# Mutating a minibinder against an EspA/EspE-like protein

The target is the ESX-1 secretion-associated protein EspA/EspE-like domain-containing protein from Mycobacteriaceae, or possibly one domain of it.

Target sequence: MSVVDAFLSTWARARASFGEGIPQDGGGLDHSARLESLRDEVESATPGSDWTGAGAEGYRDRNARQARALGALADLDRRLAAEVDRSAAVVAAGRRELDAVRQWVLDAAATTPETPAGQQMLWPVISKGAGEVAEIIQRSHSDLAAIAARMRTLGAEYEELGRSAR

Starting binder: MDDDDEFNRLLDRAVDMRKDRLEGLYHILEYIIVRAMVELIVFMYARDDRTGDDSDDPKPLMPELDRKMSKVDRNQYRFRIR

Every structure and every effect on binding here is a computed prediction, and none has been measured.

## Round 1: K19->E, E64->K, V72->A

Q: Binder K19 forms a salt bridge with target E159, while E64 and V72 have no steady target contact. Would K19->E, E64->K and V72->A leave the binder binding any differently from the parent sequence, the best design so far?

A: Yes, more weakly, by prediction, so the parent stays. The pose shifts and E19 sits near target E159, probably trading attraction for repulsion.

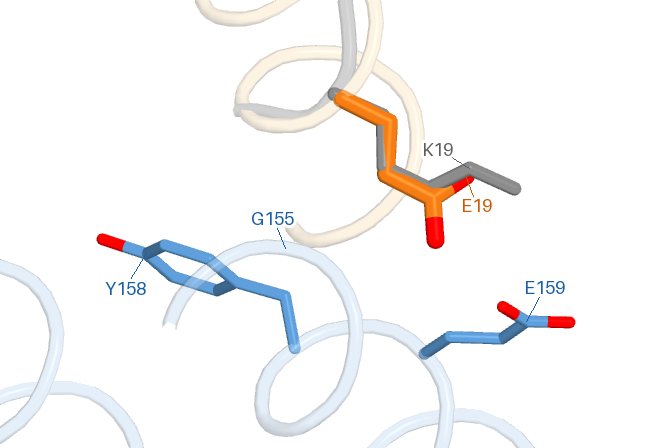
K19->E beside target Y158 and E159, with the old side chain gray, the new one orange and target residues blue. These views use one predicted model apiece and draw its polar contacts as dashes; only those that persist from model to model count as bonds in the text.

## Round 2: F7->E, L22->W, E30->M, R80->G

Q: Binder F7 rests on target Q66, A69 and L70, and L22 on target L80, M151 and Y158; E30 and R80 lack steady contacts. How would you characterise binding after F7->E, L22->W, E30->M and R80->G?

A: Severely impaired, in the prediction, with no reliable placement of the binder. Charge on a greasy patch and bulk in a snug site are both plausible causes.

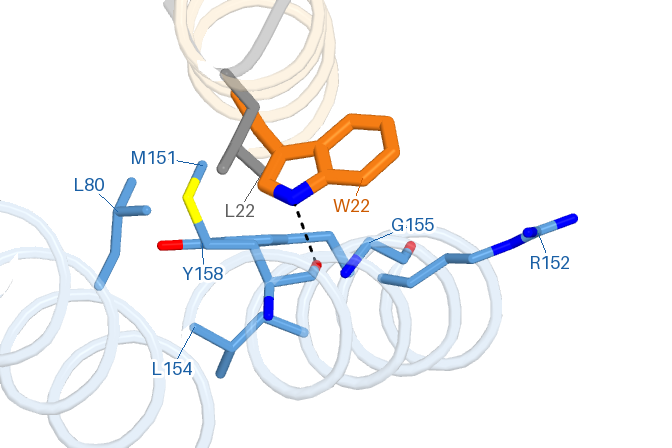
L22->W among target L80, M151 and Y158.

## Round 3: I32->L, A36->T, G52->S, D66->K

Q: Binder I32 lies against target L144, A36 grazes target S17 and I137, and G52 and D66 have no steady partners. Do I32->L, A36->T, G52->S and D66->K bring about stronger binding?

A: Yes, stronger binding is predicted, and this becomes the parent sequence. In a shifted pose, T36 meets target F18 and hydrogen-bonds to target H141, while L32 and K66 touch the target only lightly. Threonine's hydroxyl may explain the gain, though it is not tested alone.

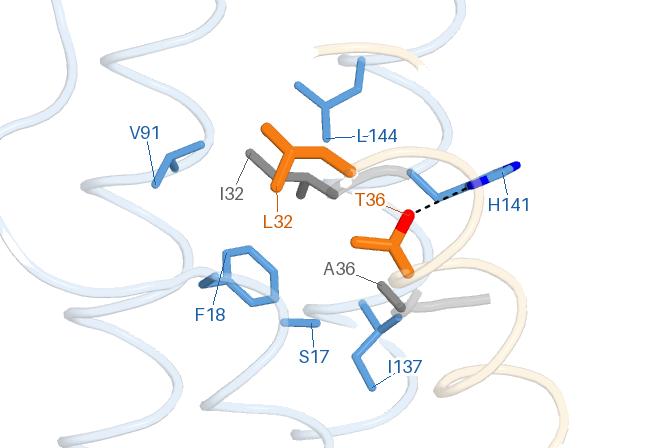
A36->T and I32->L near target F18, H141 and L144.

## Round 4: L22->Q, Y77->I, R78->P

Q: Binder L22 now contacts target L80 and Y158; Y77 and R78 have no steady contact. With L22->Q, Y77->I and R78->P, is binding tightened or loosened?

A: Loosened, by the look of the model. Q22 hydrogen-bonds to the backbone of target M151 but leaves Y158, and binder Y26 loses its hold on M151. A polar amide may suit this hydrophobic site poorly, and proline may disturb the binder's third helix.

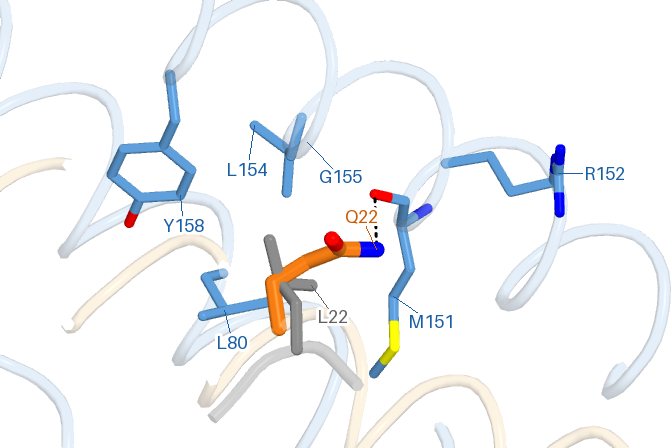
L22->Q among target L80, M151, G155 and Y158.

## Round 5: R18->F, T36->Q, L40->Y

Q: Binder R18 bridges to target D77 and leans on L73 and Y158. T36 touches target F18 and H141, and L40 target A134 and Q138. Do R18->F, T36->Q and L40->Y make a gain-of-affinity set?

A: No, predicted affinity falls steeply, and no dependable pose emerges. Phenylalanine cannot pair with aspartate, and the other two larger side chains may crowd the interface.

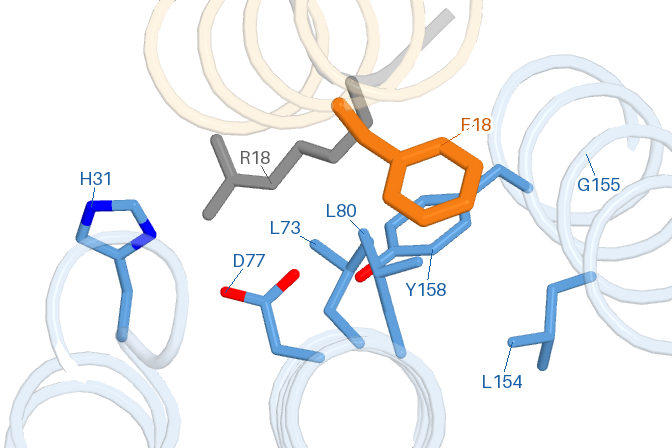
R18->F near target L73, D77 and Y158.

## Round 6: V15->I, L29->V, E39->V

Q: Binder V15 touches target Y158, and binder L29 target A148 and M151. E39 lies on target R13 and A14, forming a salt bridge with R13. Would V15->I, L29->V and E39->V change how the binder binds?

A: Yes, it is expected to bind more strongly, and all three carry forward. I15 adds target L161, V29 adds L144, and V39 adds I137. Broader hydrophobic packing seems to outweigh the lost salt bridge, though no single mutation can claim the credit.

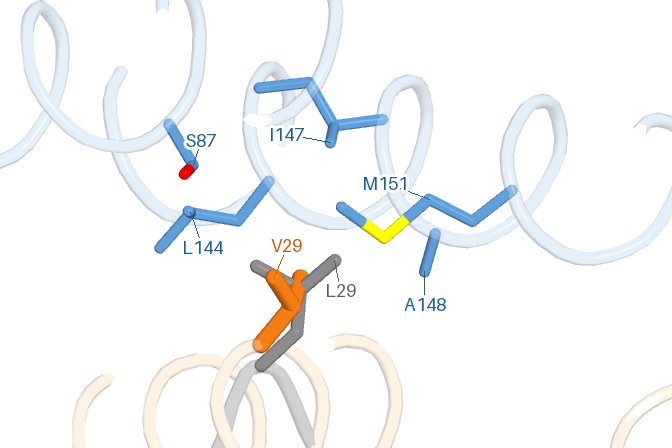
Binder L29->V beside target L144, A148 and M151.

## Round 7: I15->V, R18->N, V29->G

Q: Binder I15 contacts target Y158 and L161, R18 pairs with target D77, and V29 sits on target L144, A148 and M151. What is the binding outcome of I15->V, R18->N and V29->G?

A: Greatly impaired binding is predicted, with an uncertain pose. All three side chains shrink, presumably sacrificing packing and the salt bridge, and glycine also tends to destabilise helices.

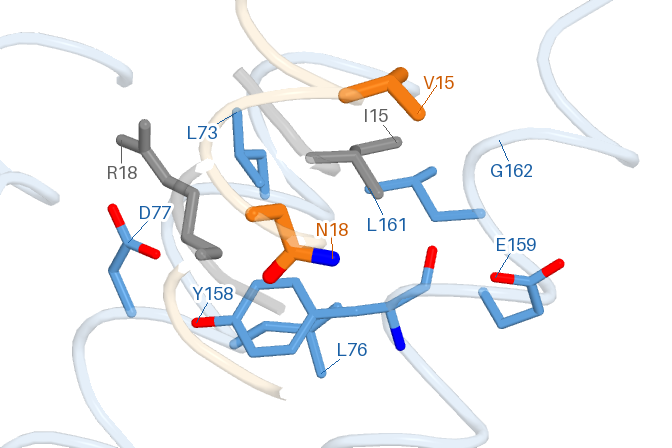
R18->N and I15->V near target D77, Y158 and L161.

## Round 8: D12->E, R35->Y, M37->Q

Q: Binder D12 pairs with target R166, and M37 rests on target H141. R35 touches target S17 and hydrogen-bonds to the backbone of A16. Do D12->E, R35->Y and M37->Q strengthen binding?

A: No, modelled binding weakens sharply. Each keeps a partner, but Y35 lacks the A16 hydrogen bond, and binder L32, I33 and T36 lose contacts. Arginine may steady this stretch, although these changes hardly explain so large a drop.

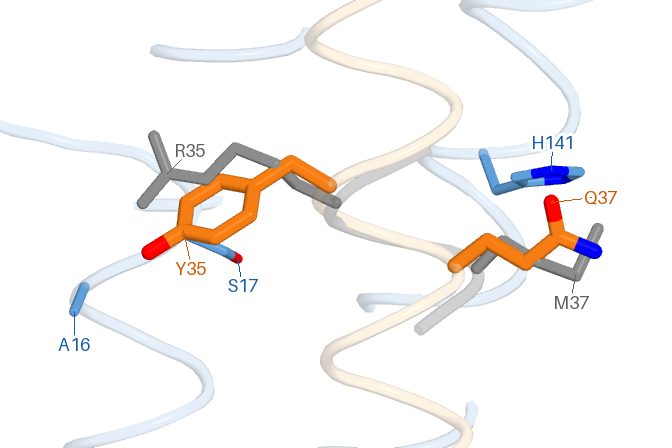
R35->Y and M37->Q beside target A16, S17 and H141.

## Round 9: L11->R, Y26->E, L40->I

Q: Binder L11 brushes target A69, L73 and A165. Y26 lies on target A148 and R152, hydrogen-bonding to R152, and L40 on target I137, Q138 and H141. Do L11->R, Y26->E and L40->I tighten or loosen binding?

A: They loosen it, the prediction suggests. I40 keeps the same partners, but R11 brings positive charge near target R166, and E26 loses the hydrogen bond without forming a salt bridge. Those two are the likelier causes.

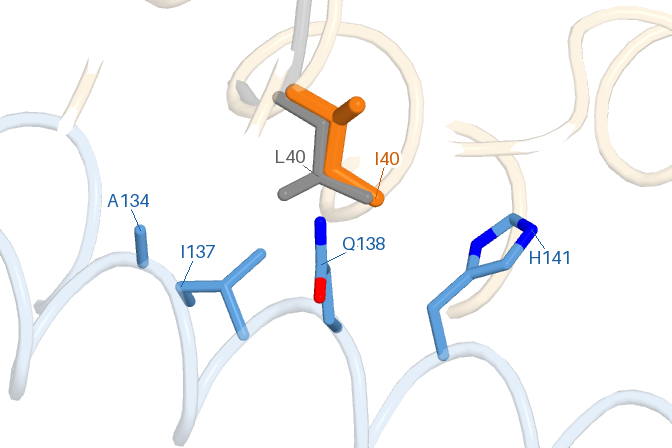
L40->I against target I137, Q138 and H141.

## Round 10: M1->E, R18->H, Y26->W, T36->A

Q: Binder M1 has no steady contact, R18 pairs with target D77, and Y26 and T36 hydrogen-bond to target R152 and H141, respectively. Is affinity gained with M1->E, R18->H, Y26->W and T36->A?

A: No, computed affinity is much reduced, and the binder finds no trustworthy position. Histidine is short and mostly neutral, and both hydroxyls are gone, so three polar links probably fail together.

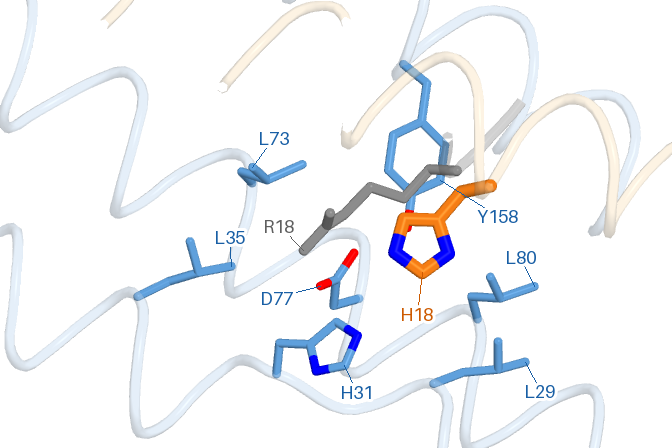
R18->H near target L73, D77 and Y158.

## Round 11: R18->L, Y26->E, R35->A

Q: Binder R18, Y26 and R35 make polar links to target D77, R152 and the A16 backbone, respectively. Would binding differ with R18->L, Y26->E and R35->A?

A: Yes, it is predicted to be far weaker. The pose moves, L18 settles against target L80, L154, G155 and Y158, and A35 touches target A14. E26 has no steady partner, and binder K19 loses target E159. New greasy contacts apparently cannot replace the polar links.

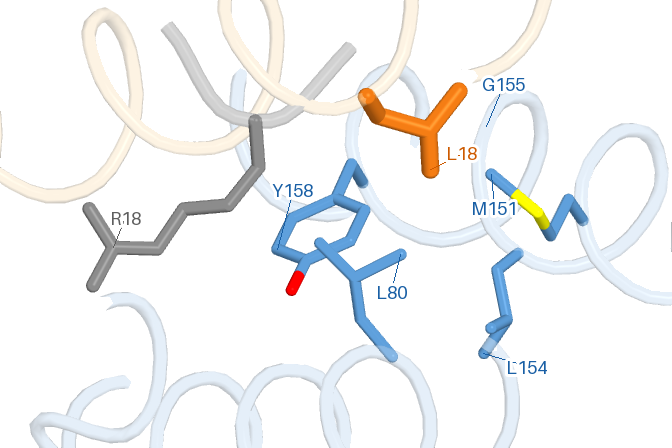
R18->L among target L80, L154 and Y158, with the old binder laid onto the new pose.

## Round 12: M1->L, D4->N, D12->G, L32->P

Q: Binder M1 has no steady partner, while D4 touches target R62, bridges to R65 and hydrogen-bonds to Q66. D12 pairs with target R166, and L32 touches target L144. How would you describe binding after M1->L, D4->N, D12->G and L32->P?

A: Heavily impaired, as modelled. L1 reaches target Y59 in a shifted pose, but both salt bridges vanish and P32 leaves L144. Proline and glycine probably also unsettle the binding helix.

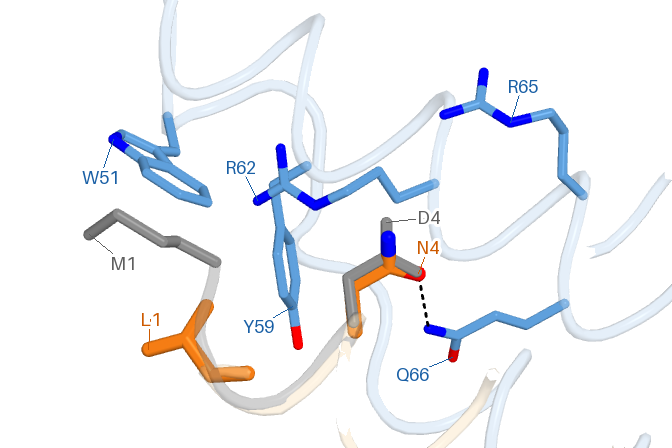
D4->N and M1->L near target Y59, R62, R65 and Q66.

## Round 13: L22->I

Q: Binder L22 nestles against target M151, L154 and Y158. Does L22->I bring about stronger binding than the parent's?

A: No, predicted binding weakens. I22 keeps those partners and adds target L80, but the pose shifts and binder L25, L32 and I33 lose contacts. Branching nearer the backbone likely changes how the helix seats, so shape seems to matter as well as hydrophobicity.

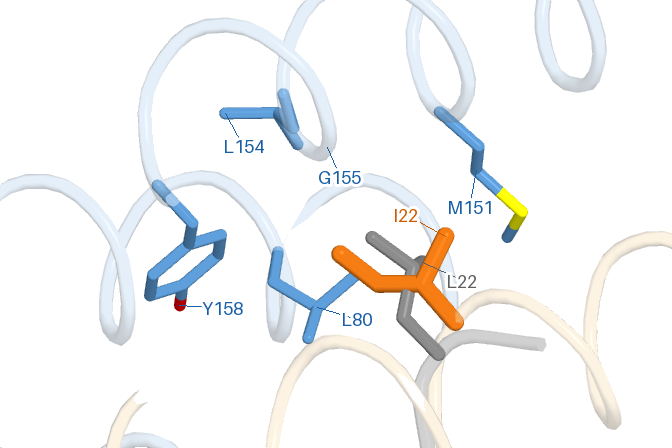
L22->I among target L80, M151, L154 and Y158.

## Round 14: L11->M

Q: Binder L11 only skims target A69, L73 and A165. With L11->M, is binding tightened or loosened?

A: Seemingly neither, by prediction, so L11 stays. M11 sits more closely against target A69 and L73, but this peripheral position may have little to gain from another hydrophobic residue.

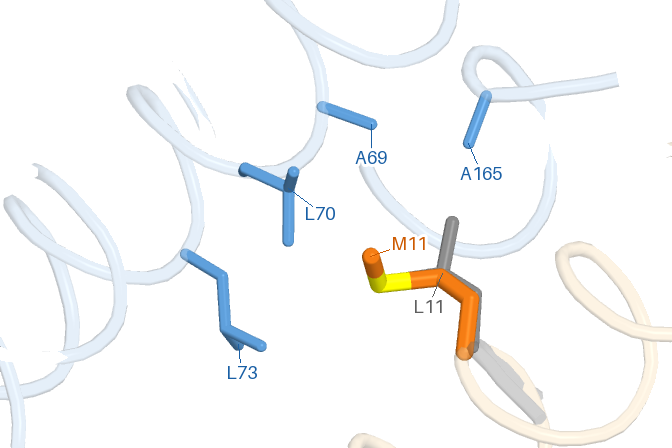
L11->M near target A69, L73 and A165.

## Round 15: F7->M

Q: Binder F7 covers target Q66, A69 and L70. Is F7->M a gain-of-affinity mutation?

A: No, it reduces predicted affinity. M7 retains only target Q66, the pose shifts, and binder D4 loses its hydrogen bond to Q66 while gaining a salt bridge to target R62. The broad ring probably fills this patch better than a flexible chain.

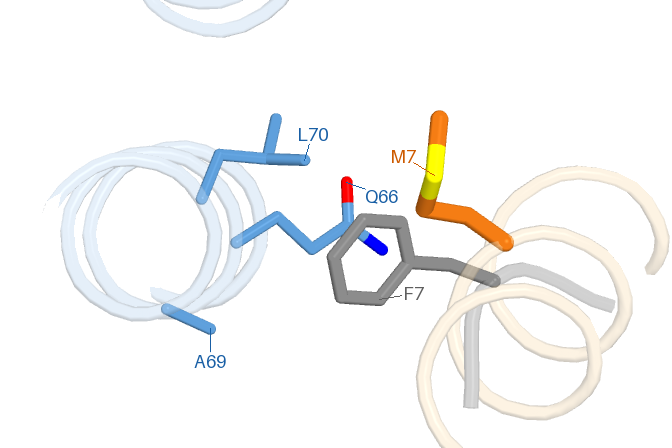
F7->M beside target Q66, A69 and L70.

## Round 16: I33->V

Q: Binder I33 contacts target L144 and A145, and its backbone hydrogen-bonds to target H141. Would I33->V leave binding any different?

A: Yes, stronger in the model, making this the parent sequence. V33 keeps the same partners, and binder T36 loses target I137. The contacts do not explain the gain; perhaps the smaller side chain fits more easily.

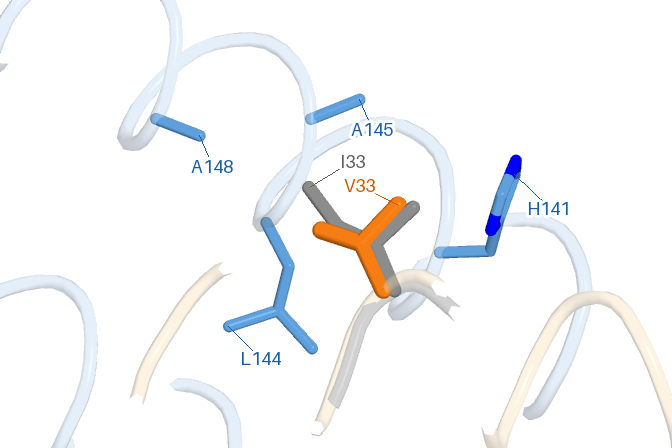
I33->V beside target H141, L144 and A145.

## Round 17: D3->E, L25->Y, E64->Q, L65->V

Q: Binder D3 grazes target Q66, L25 touches target L29 and V84, and E64 and L65 lack steady contacts. What becomes of binding with D3->E, L25->Y, E64->Q and L65->V?

A: It is essentially unchanged by prediction, and the parent stays. The pose shifts, Y25 adds target Q24, and E3 makes only glancing contact. Position 25 appears to have room for a ring without clearly benefiting.

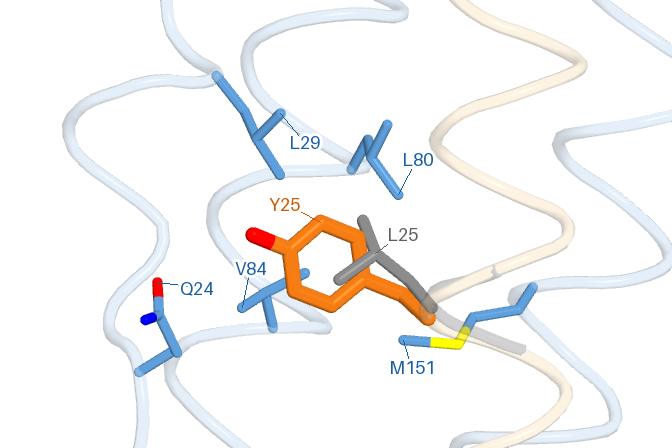
L25->Y near target Q24, L29 and V84.

## Round 18: I15->R, R18->K, V33->H, T36->Y

Q: Binder I15 contacts target Y158 and L161, R18 pairs with target D77, V33 touches target L144 and A145, and T36 hydrogen-bonds to target H141. Do I15->R, R18->K, V33->H and T36->Y produce stronger binding?

A: No, computed binding is far weaker, with no settled pose. Lysine preserves the charge at 18, so charge there is not enough to rescue this set. The other three may overfill their sites.

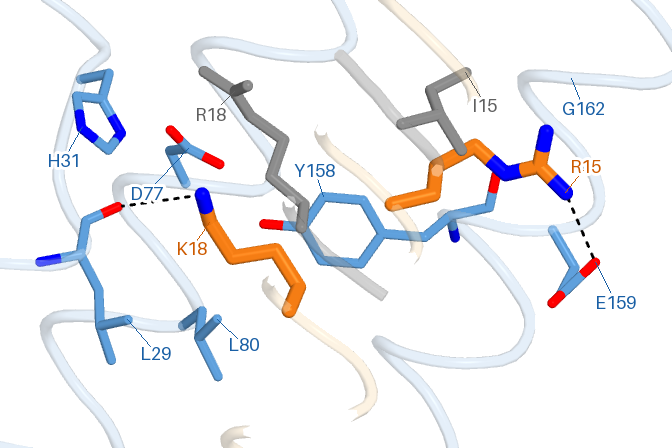
R18->K and I15->R near target D77, Y158 and E159.

## The resulting design

The best design comes from round 16 and carries V15->I, L29->V, I32->L, I33->V, A36->T, E39->V, G52->S and D66->K. It is predicted to bind far better than the starting binder, with a confidently modelled interface.

Final sequence: MDDDDEFNRLLDRAIDMRKDRLEGLYHIVEYLVVRTMVVLIVFMYARDDRTSDDSDDPKPLMPELKRKMSKVDRNQYRFRIR

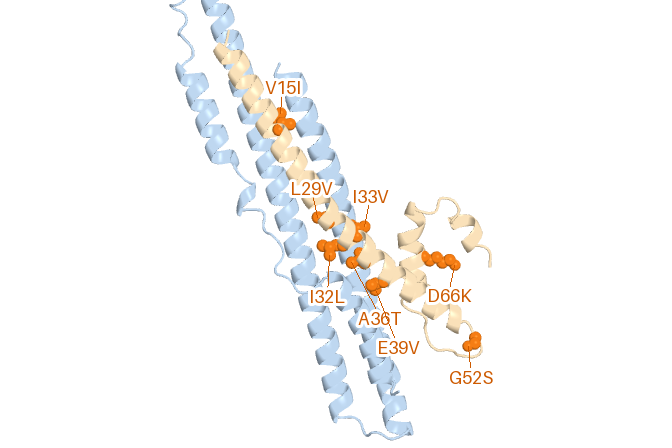
The final complex, with the target pale blue, the binder pale orange and side chains that differ from the start as orange spheres.

## What this target wants

The predictions favor one long binder helix with closely fitted hydrophobic side chains. Single mutations give the firmest evidence: phenylalanine at 7 for target A69 and L70, leucine at 22 for target M151, L154 and Y158, and valine at 33 for target L144 and A145. Binder I15, V29 and V39 are favored as a group, and L32, L40 and F43 extend the packing.

The favored design also pairs binder D4, D12, R18 and K19 with target R65, R166, D77 and E159, respectively. Binder Y26, R35 and T36 hydrogen-bond to target R152, the A16 backbone and H141. Every variant lacking R18 fares far worse, though each carries other mutations too.

Positions 11 and 25 appear to tolerate other hydrophobic residues. The predictions argue against like charges near target E159 or R166, bulky residues at binder position 36, and glycine or proline within the binding helix.